Engineer: The target is small ribosomal subunit protein bS6 from Candidatus Paceibacterota: MKLKTTAKIKLYELTYLVSGSFTDSELTKVQEAVQALVKKHKGVIKSEDAWGKKSLAYGIRQAGKTHTEAHFIHLIVELDSAKAPAFERDVYLNNDVIRHLLVEAEAIEKIEAEEKLKEKLGKAEK

The starting design is a 74-residue minibinder: QEELERRRRRLRKIRIKLIAALLQYLEPDSTARVKLRFKDGKWVFTFPENYKMSESGKERFEKEIKKILKEEEQ

A model of the two together, with the target as the first chain:
Amino acid sequence: MKLKTTAKIKLYELTYLVSGSFTDSELTKVQEAVQALVKKHKGVIKSEDAWGKKSLAYGIRQAGKTHTEAHFIHLIVELDSAKAPAFERDVYLNNDVIRHLLVEAEAIEKIEAEEKLKEKLGKAEK
Amino acid sequence: QEELERRRRRLRKIRIKLIAALLQYLEPDSTARVKLRFKDGKWVFTFPENYKMSESGKERFEKEIKKILKEEEQ
């Protein structure tokens, strides 16, 4: 019987690619759009890192373009596990996202996210 | 303590490289059921039954994973 459901909040790791041809300003707008998708699904962003522009192992076709390099963006997010498929679908449907990977975070990623949050809060208190 | 933190950073570095490789080879479909875990001293990939990767793509992916793990071991 499924009478009362408590949200199963899990920590997820989202990594996605954006065209290497995007400027920093264009990349930031994509990051903001993905952040908005996290909020749309009532998630909480625990960390976000730009891993930099990197060459791809092969040319990836997407949106009528062959990409040979891309910006790698990584997030740790808290999200109700019931919402994860819909969140992933919204990320998939964003044409500025070449590829994405959404997986459950490991204990290591949880610790790192907490350390990065503490560092940001320390800087904000200046 | 300090030794534990070095191990965590090393495992994190390896995970990042494995994620970057995996991200490039999975077909754009649903990945919410894909898991990457470090368990009993090994990196374990769990894929849903319906994921698709060509035979040559799978071979290239497996080679890349072996290369990453070999380079990161001391």

What does the site look like?

Analyst: The binder's first helix lies across target strands bearing E13, T15, L17, W51, F72 and R99 through E104. It reaches the target's I108 and E112 at one end and its L56 to Y58 loop at the other. The binder loop that follows meets the target's E88. All structures and outcomes here are computed, not measured.

Engineer: Consider I19->K. Does it raise, lower or preserve binding?

Analyst: Lowers it, by prediction. Binder I19, in the first helix, rests against target T15. With lysine the mutant has no reliable placement, so its contacts can't be read. A charge may be hard to accommodate there.

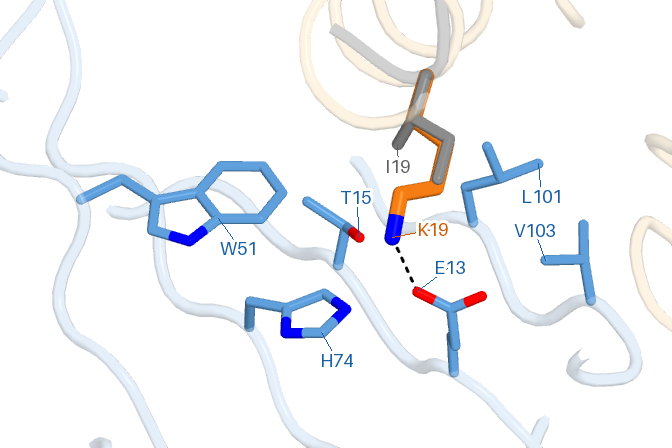
I19->K near target E13, T15 and W51, with the old side chain gray, the new one orange and target residues blue. Dashes in these pictures mark polar contacts in a single prediction; only those that persist from model to model count as bonds in the text.

Engineer: Estimate whether R37->N improves, impairs or maintains binding.

Analyst: Likely maintains it. R37, on the binder's first strand, forms a salt bridge with target E106, which the short, neutral asparagine only grazes. Binder R8 meanwhile picks up target I108. The bridge appears dispensable.

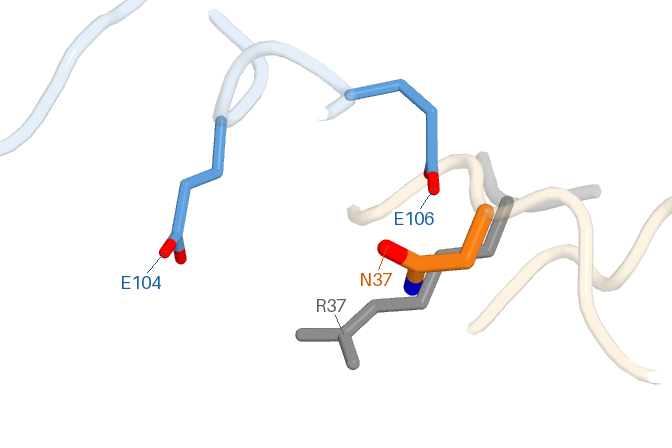
R37->N beside target E104 and E106.

Engineer: Is L23->V neutral as far as binding goes?

Analyst: No, it's predicted to be beneficial, and it becomes the running best. Late in the first helix, valine keeps leucine's contacts with target T15, L17, F72, R99, H100 and L101. Binder Q24 gains contact with F72, while binder R15 loses target E106. The smaller hydrophobic side chain may let the helix settle more snugly.

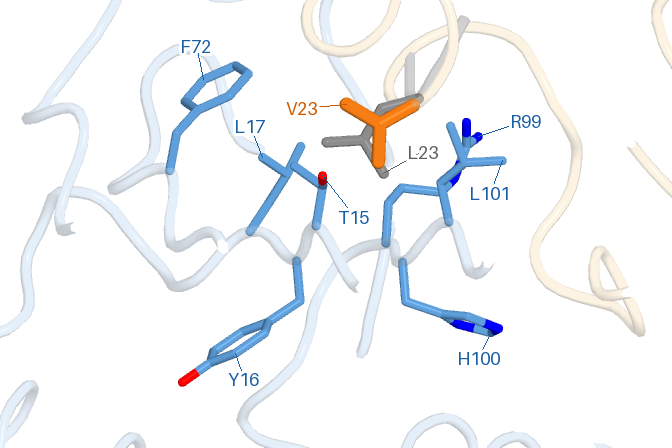
L23->V among target T15, L17, F72 and L101.

Engineer: Is R8->F + R15->A + P28->I an upgrade?

Analyst: No, a predicted downgrade. In the first helix, F8 keeps target I108 but loses I111. A15 gives up arginine's salt bridges to target E13 and E109 and its hydrogen bond to the E104 backbone. In the loop, I28 trades proline's contacts with target Y92 and R99 for a brush with H100. The lost bridges are a plausible cause, but no change is tested alone.

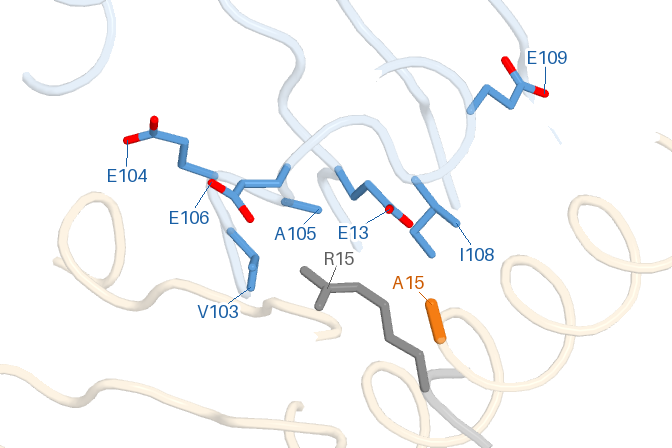
R15->A near target E13, E104 and E109.

Engineer: Where does R15->V + D29->A + R37->K stand relative to the running best?

Analyst: Behind it in the predictions. V15 loses the same arginine contacts, loop residue 29 loses its backbone hydrogen bond to target H100, and K37 scarcely reaches target E106. New contacts from binder R33, V34 and K35 don't compensate. Both mutants lacking R15 fall behind, suggesting that this acidic patch wants a positive partner, though each carries other changes.

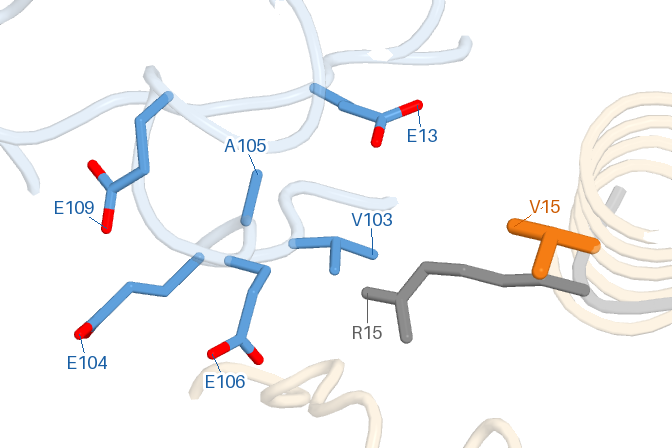
R15->V near target E13, E104 and E109.

Engineer: Consider D29->V. Does binding rise, fall or hold?

Analyst: It's predicted to hold. The binder loop again loses its backbone bond to target H100, and valine just skims target E88. Neither that bond nor the aspartate's charge seems essential.

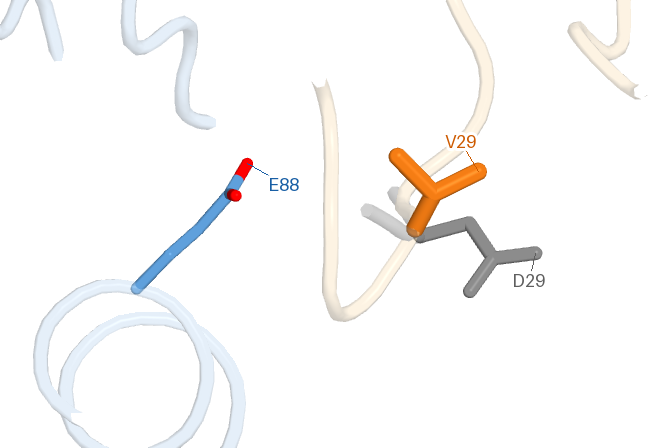
D29->V beside target E88.

Engineer: Estimate whether T31->H improves, impairs or maintains binding.

Analyst: Likely maintains it. Binder loop residue T31 hydrogen-bonds to target E88 and the L102 backbone, and leans on L101. Histidine gives all that up for a faint touch on target R89, while binder R15 regains target E106. The contacts don't explain why so much loss costs so little.

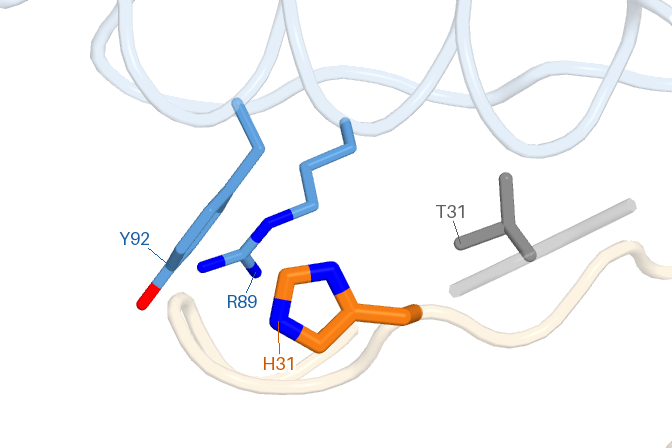
T31->H near target R89 and Y92, with the old binder laid onto the new pose.

Engineer: Is R37->Y a neutral change?

Analyst: No, it's computed to be beneficial, and it joins V23 in the running best. Arginine sits against target E106, whereas tyrosine hardly meets it, so the contacts offer no explanation. Tyrosine suits strands and might steady the binder's own fold.

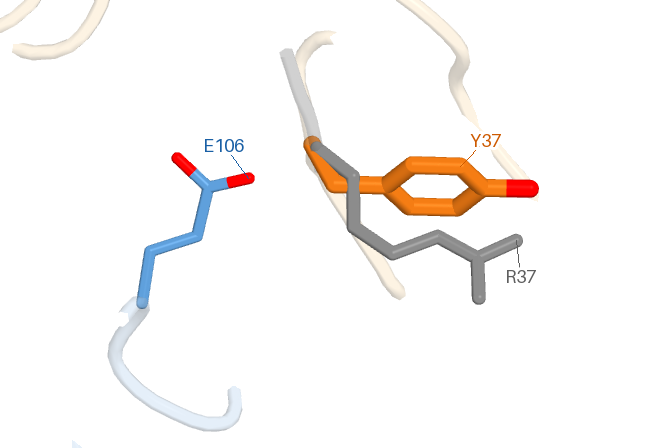
R37->Y beside target E106.

Engineer: Is R8->N an upgrade?

Analyst: No, a downgrade in the model. Early in the first helix, arginine's long side chain lies against target I108, while asparagine makes no lasting contact. Farther away, binder T31 loses its backbone bond to target E88 and its hold on L101 and L102. Reach at position 8 may help seat the whole binder.

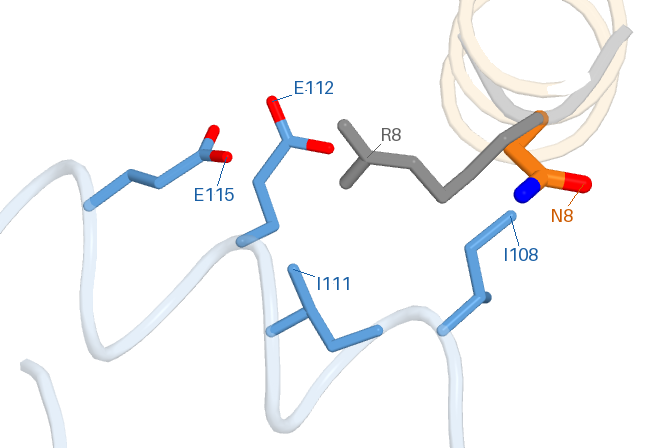
R8->N near target I108, I111, E112 and E115.

Engineer: Where does L26->Q stand against the running best?

Analyst: Predicted to be behind. This loop leucine only brushes target R99 and L101. The glutamine mutant gains a backbone hydrogen bond to R99, but binder Y25 loses target A57, and binder A32 loses its packing and backbone pairing with target L102. Leucine may help shape the loop for its neighbours.

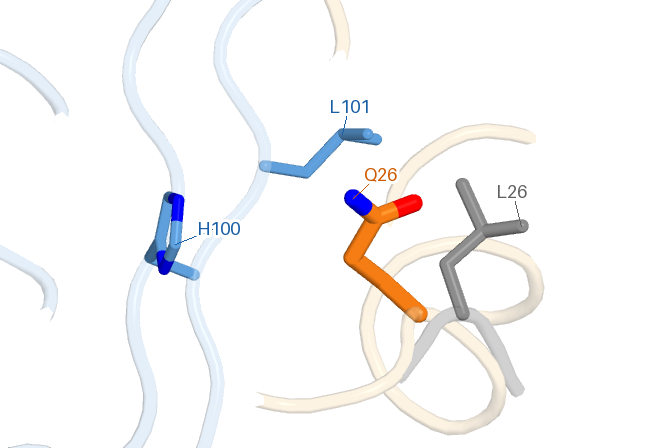
L26->Q near target H100 and L101.

Engineer: Consider I19->K again, now on the design with V23 and Y37. Does it raise, lower or preserve binding?

Analyst: Lowers it sharply, by prediction. Isoleucine nestles against target T15 and W51. Lysine keeps W51, reaches L101, and forms a salt bridge with E13 and a hydrogen bond with H74. But it leaves T15, and binder A32 loses target L102. The polar gains probably can't repay the cost of burying a charge in place of hydrophobic packing.

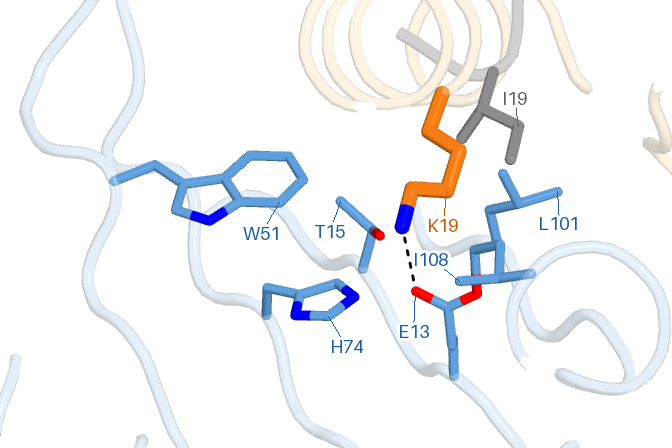
I19->K among target E13, T15, W51 and H74.

Engineer: Estimate whether I19->K + K35->R + G57->N improves, impairs or maintains binding.

Analyst: Likely impairs it. K19 again reaches target E13, H74 and L101, this time losing both T15 and W51, and binder A32 again loses target L102. Two previously idle binder positions engage: R35, on the first strand, bridges to target E106, and N57, in the second helix, hydrogen-bonds and packs against target Y58. They may soften the lysine's cost, but their shares can't be separated.

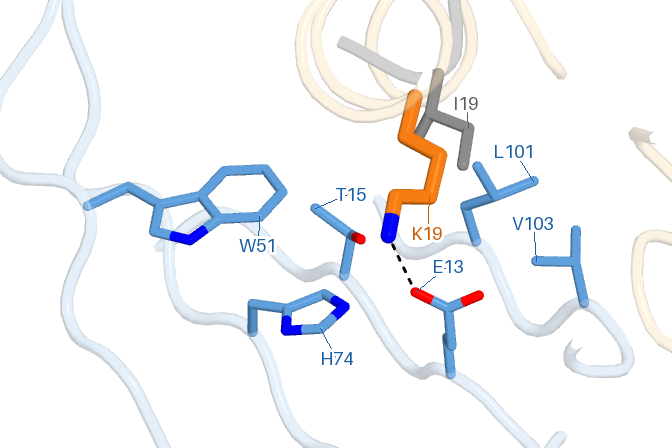
I19->K near target E13, T15, H74 and L101.

Engineer: Is S30->K + L36->V + F38->I neutral for binding?

Analyst: No, it's predicted to be strongly detrimental. In the loop, K30 loses serine's hydrogen bond to target E88. On the strand, position 36 only grazes target E106 and position 38 has no steady contact, before or after. Binder I19 shifts from target W51 to L101. Shrinking two hydrophobic residues could disturb the binder's core, but the lost bond could also matter.

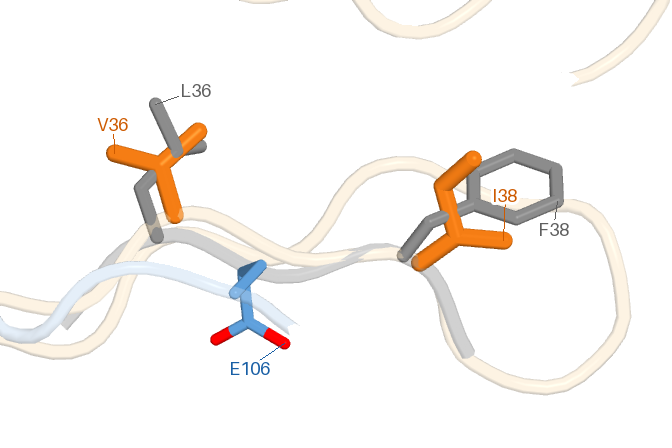
F38->I and L36->V, with target E106.

Engineer: Is R33->V an upgrade?

Analyst: No, a computed downgrade. This loop arginine has no steady target contact. Valine settles against target Y12 and L102, and binder V34 pairs its backbone with L102 and E104. However, binder T31 loses its bonds to target E88, and binder I19 loses target W51. The new contacts seem to pull the binder away from established ones.

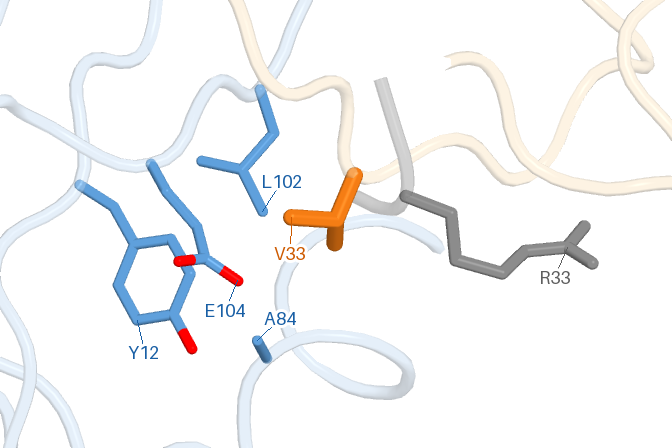
R33->V near target Y12, A84, L102 and E104.

Engineer: Where does A20->P stand relative to the running best?

Analyst: Far behind, as modelled. Binder A20 fits against target F72. Proline keeps that and adds W51, but binder V23 loses target T15 and A32 stops packing against target L102. Proline lacks the backbone hydrogen that a helix needs, so it probably distorts the main binding helix.

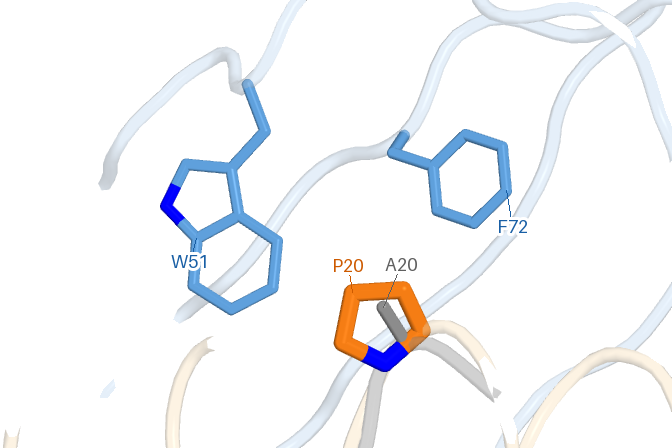
A20->P beside target W51 and F72.

Engineer: Consider E5->R + I16->K + G57->N. Does it raise, lower or preserve binding?

Analyst: Raises it, by prediction, and all three changes are kept. In the first helix, position 5 has no steady target contact either way, and K16 lies against target W51 as isoleucine does, plausibly through its hydrocarbon stem. N57 again adds a hydrogen bond and packing with target Y58. That is the visible gain, though extra positive charge may also suit the target's glutamates. No single change can take the credit.

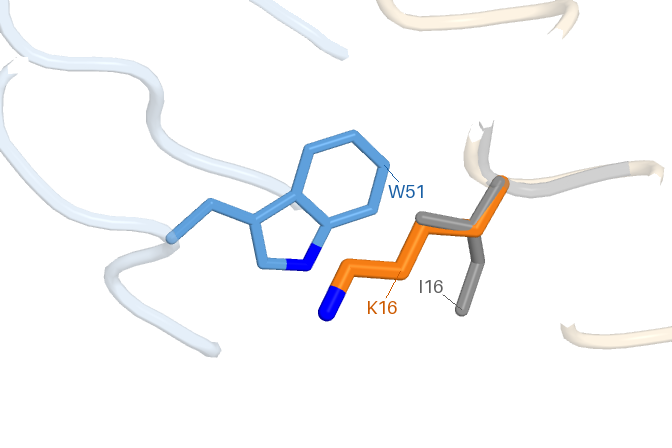
I16->K beside target W51, with the old binder laid onto the new pose.

Engineer: Which design is best overall?

Analyst: That last mutant, which carries E5->R + I16->K + L23->V + R37->Y + G57->N. It is predicted to bind far better than the start, with a confidently modelled interface. Its sequence is: QEELRRRRRRLRKIRKKLIAALVQYLEPDSTARVKLYFKDGKWVFTFPENYKMSESNKERFEKEIKKILKEEEQ

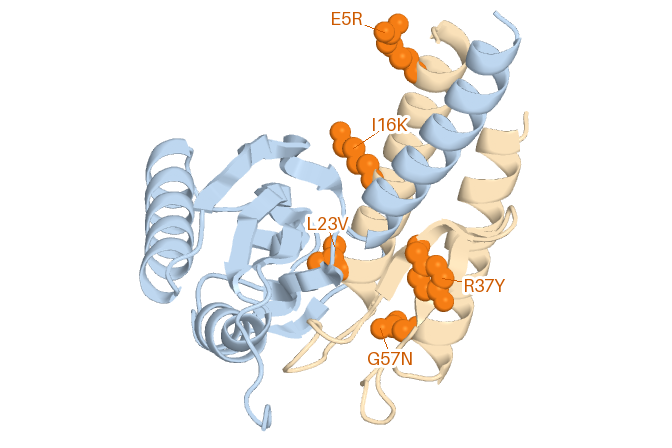
The final complex, with the target pale blue, the binder pale orange and side chains that differ from the start as orange spheres.

Engineer: What does this target want from a binder?

Analyst: The predictions favor an unbroken helix with a compact hydrophobic face: binder I19 against target T15 and W51, A20 against F72, L22 against L101, and valine rather than leucine at 23, among L17, F72 and L101. Lysine is compatible at binder position 16, beside W51.

They also favor long, positive side chains toward the acidic end. In the final model, binder R8, R12 and R15 pair with target E115, E112 and E13 respectively, though only R8 is tested alone. At the other end, binder Q24, Y25, N57 and R60 gather around the target's Y58 loop.

In the binder's loop, the predictions favor keeping L26, R33 and the backbone pairing of A32 with target L102, while positions 29 and 31 tolerate the single changes tried. Tyrosine is preferred at 37, despite making little contact.

They argue against lysine at 19, proline at 20, a short polar residue at 8 and, less certainly, removing R15, or changing S30 while trimming L36 and F38. An added salt bridge or hydrogen bond is no assurance of better predicted binding when existing packing is lost.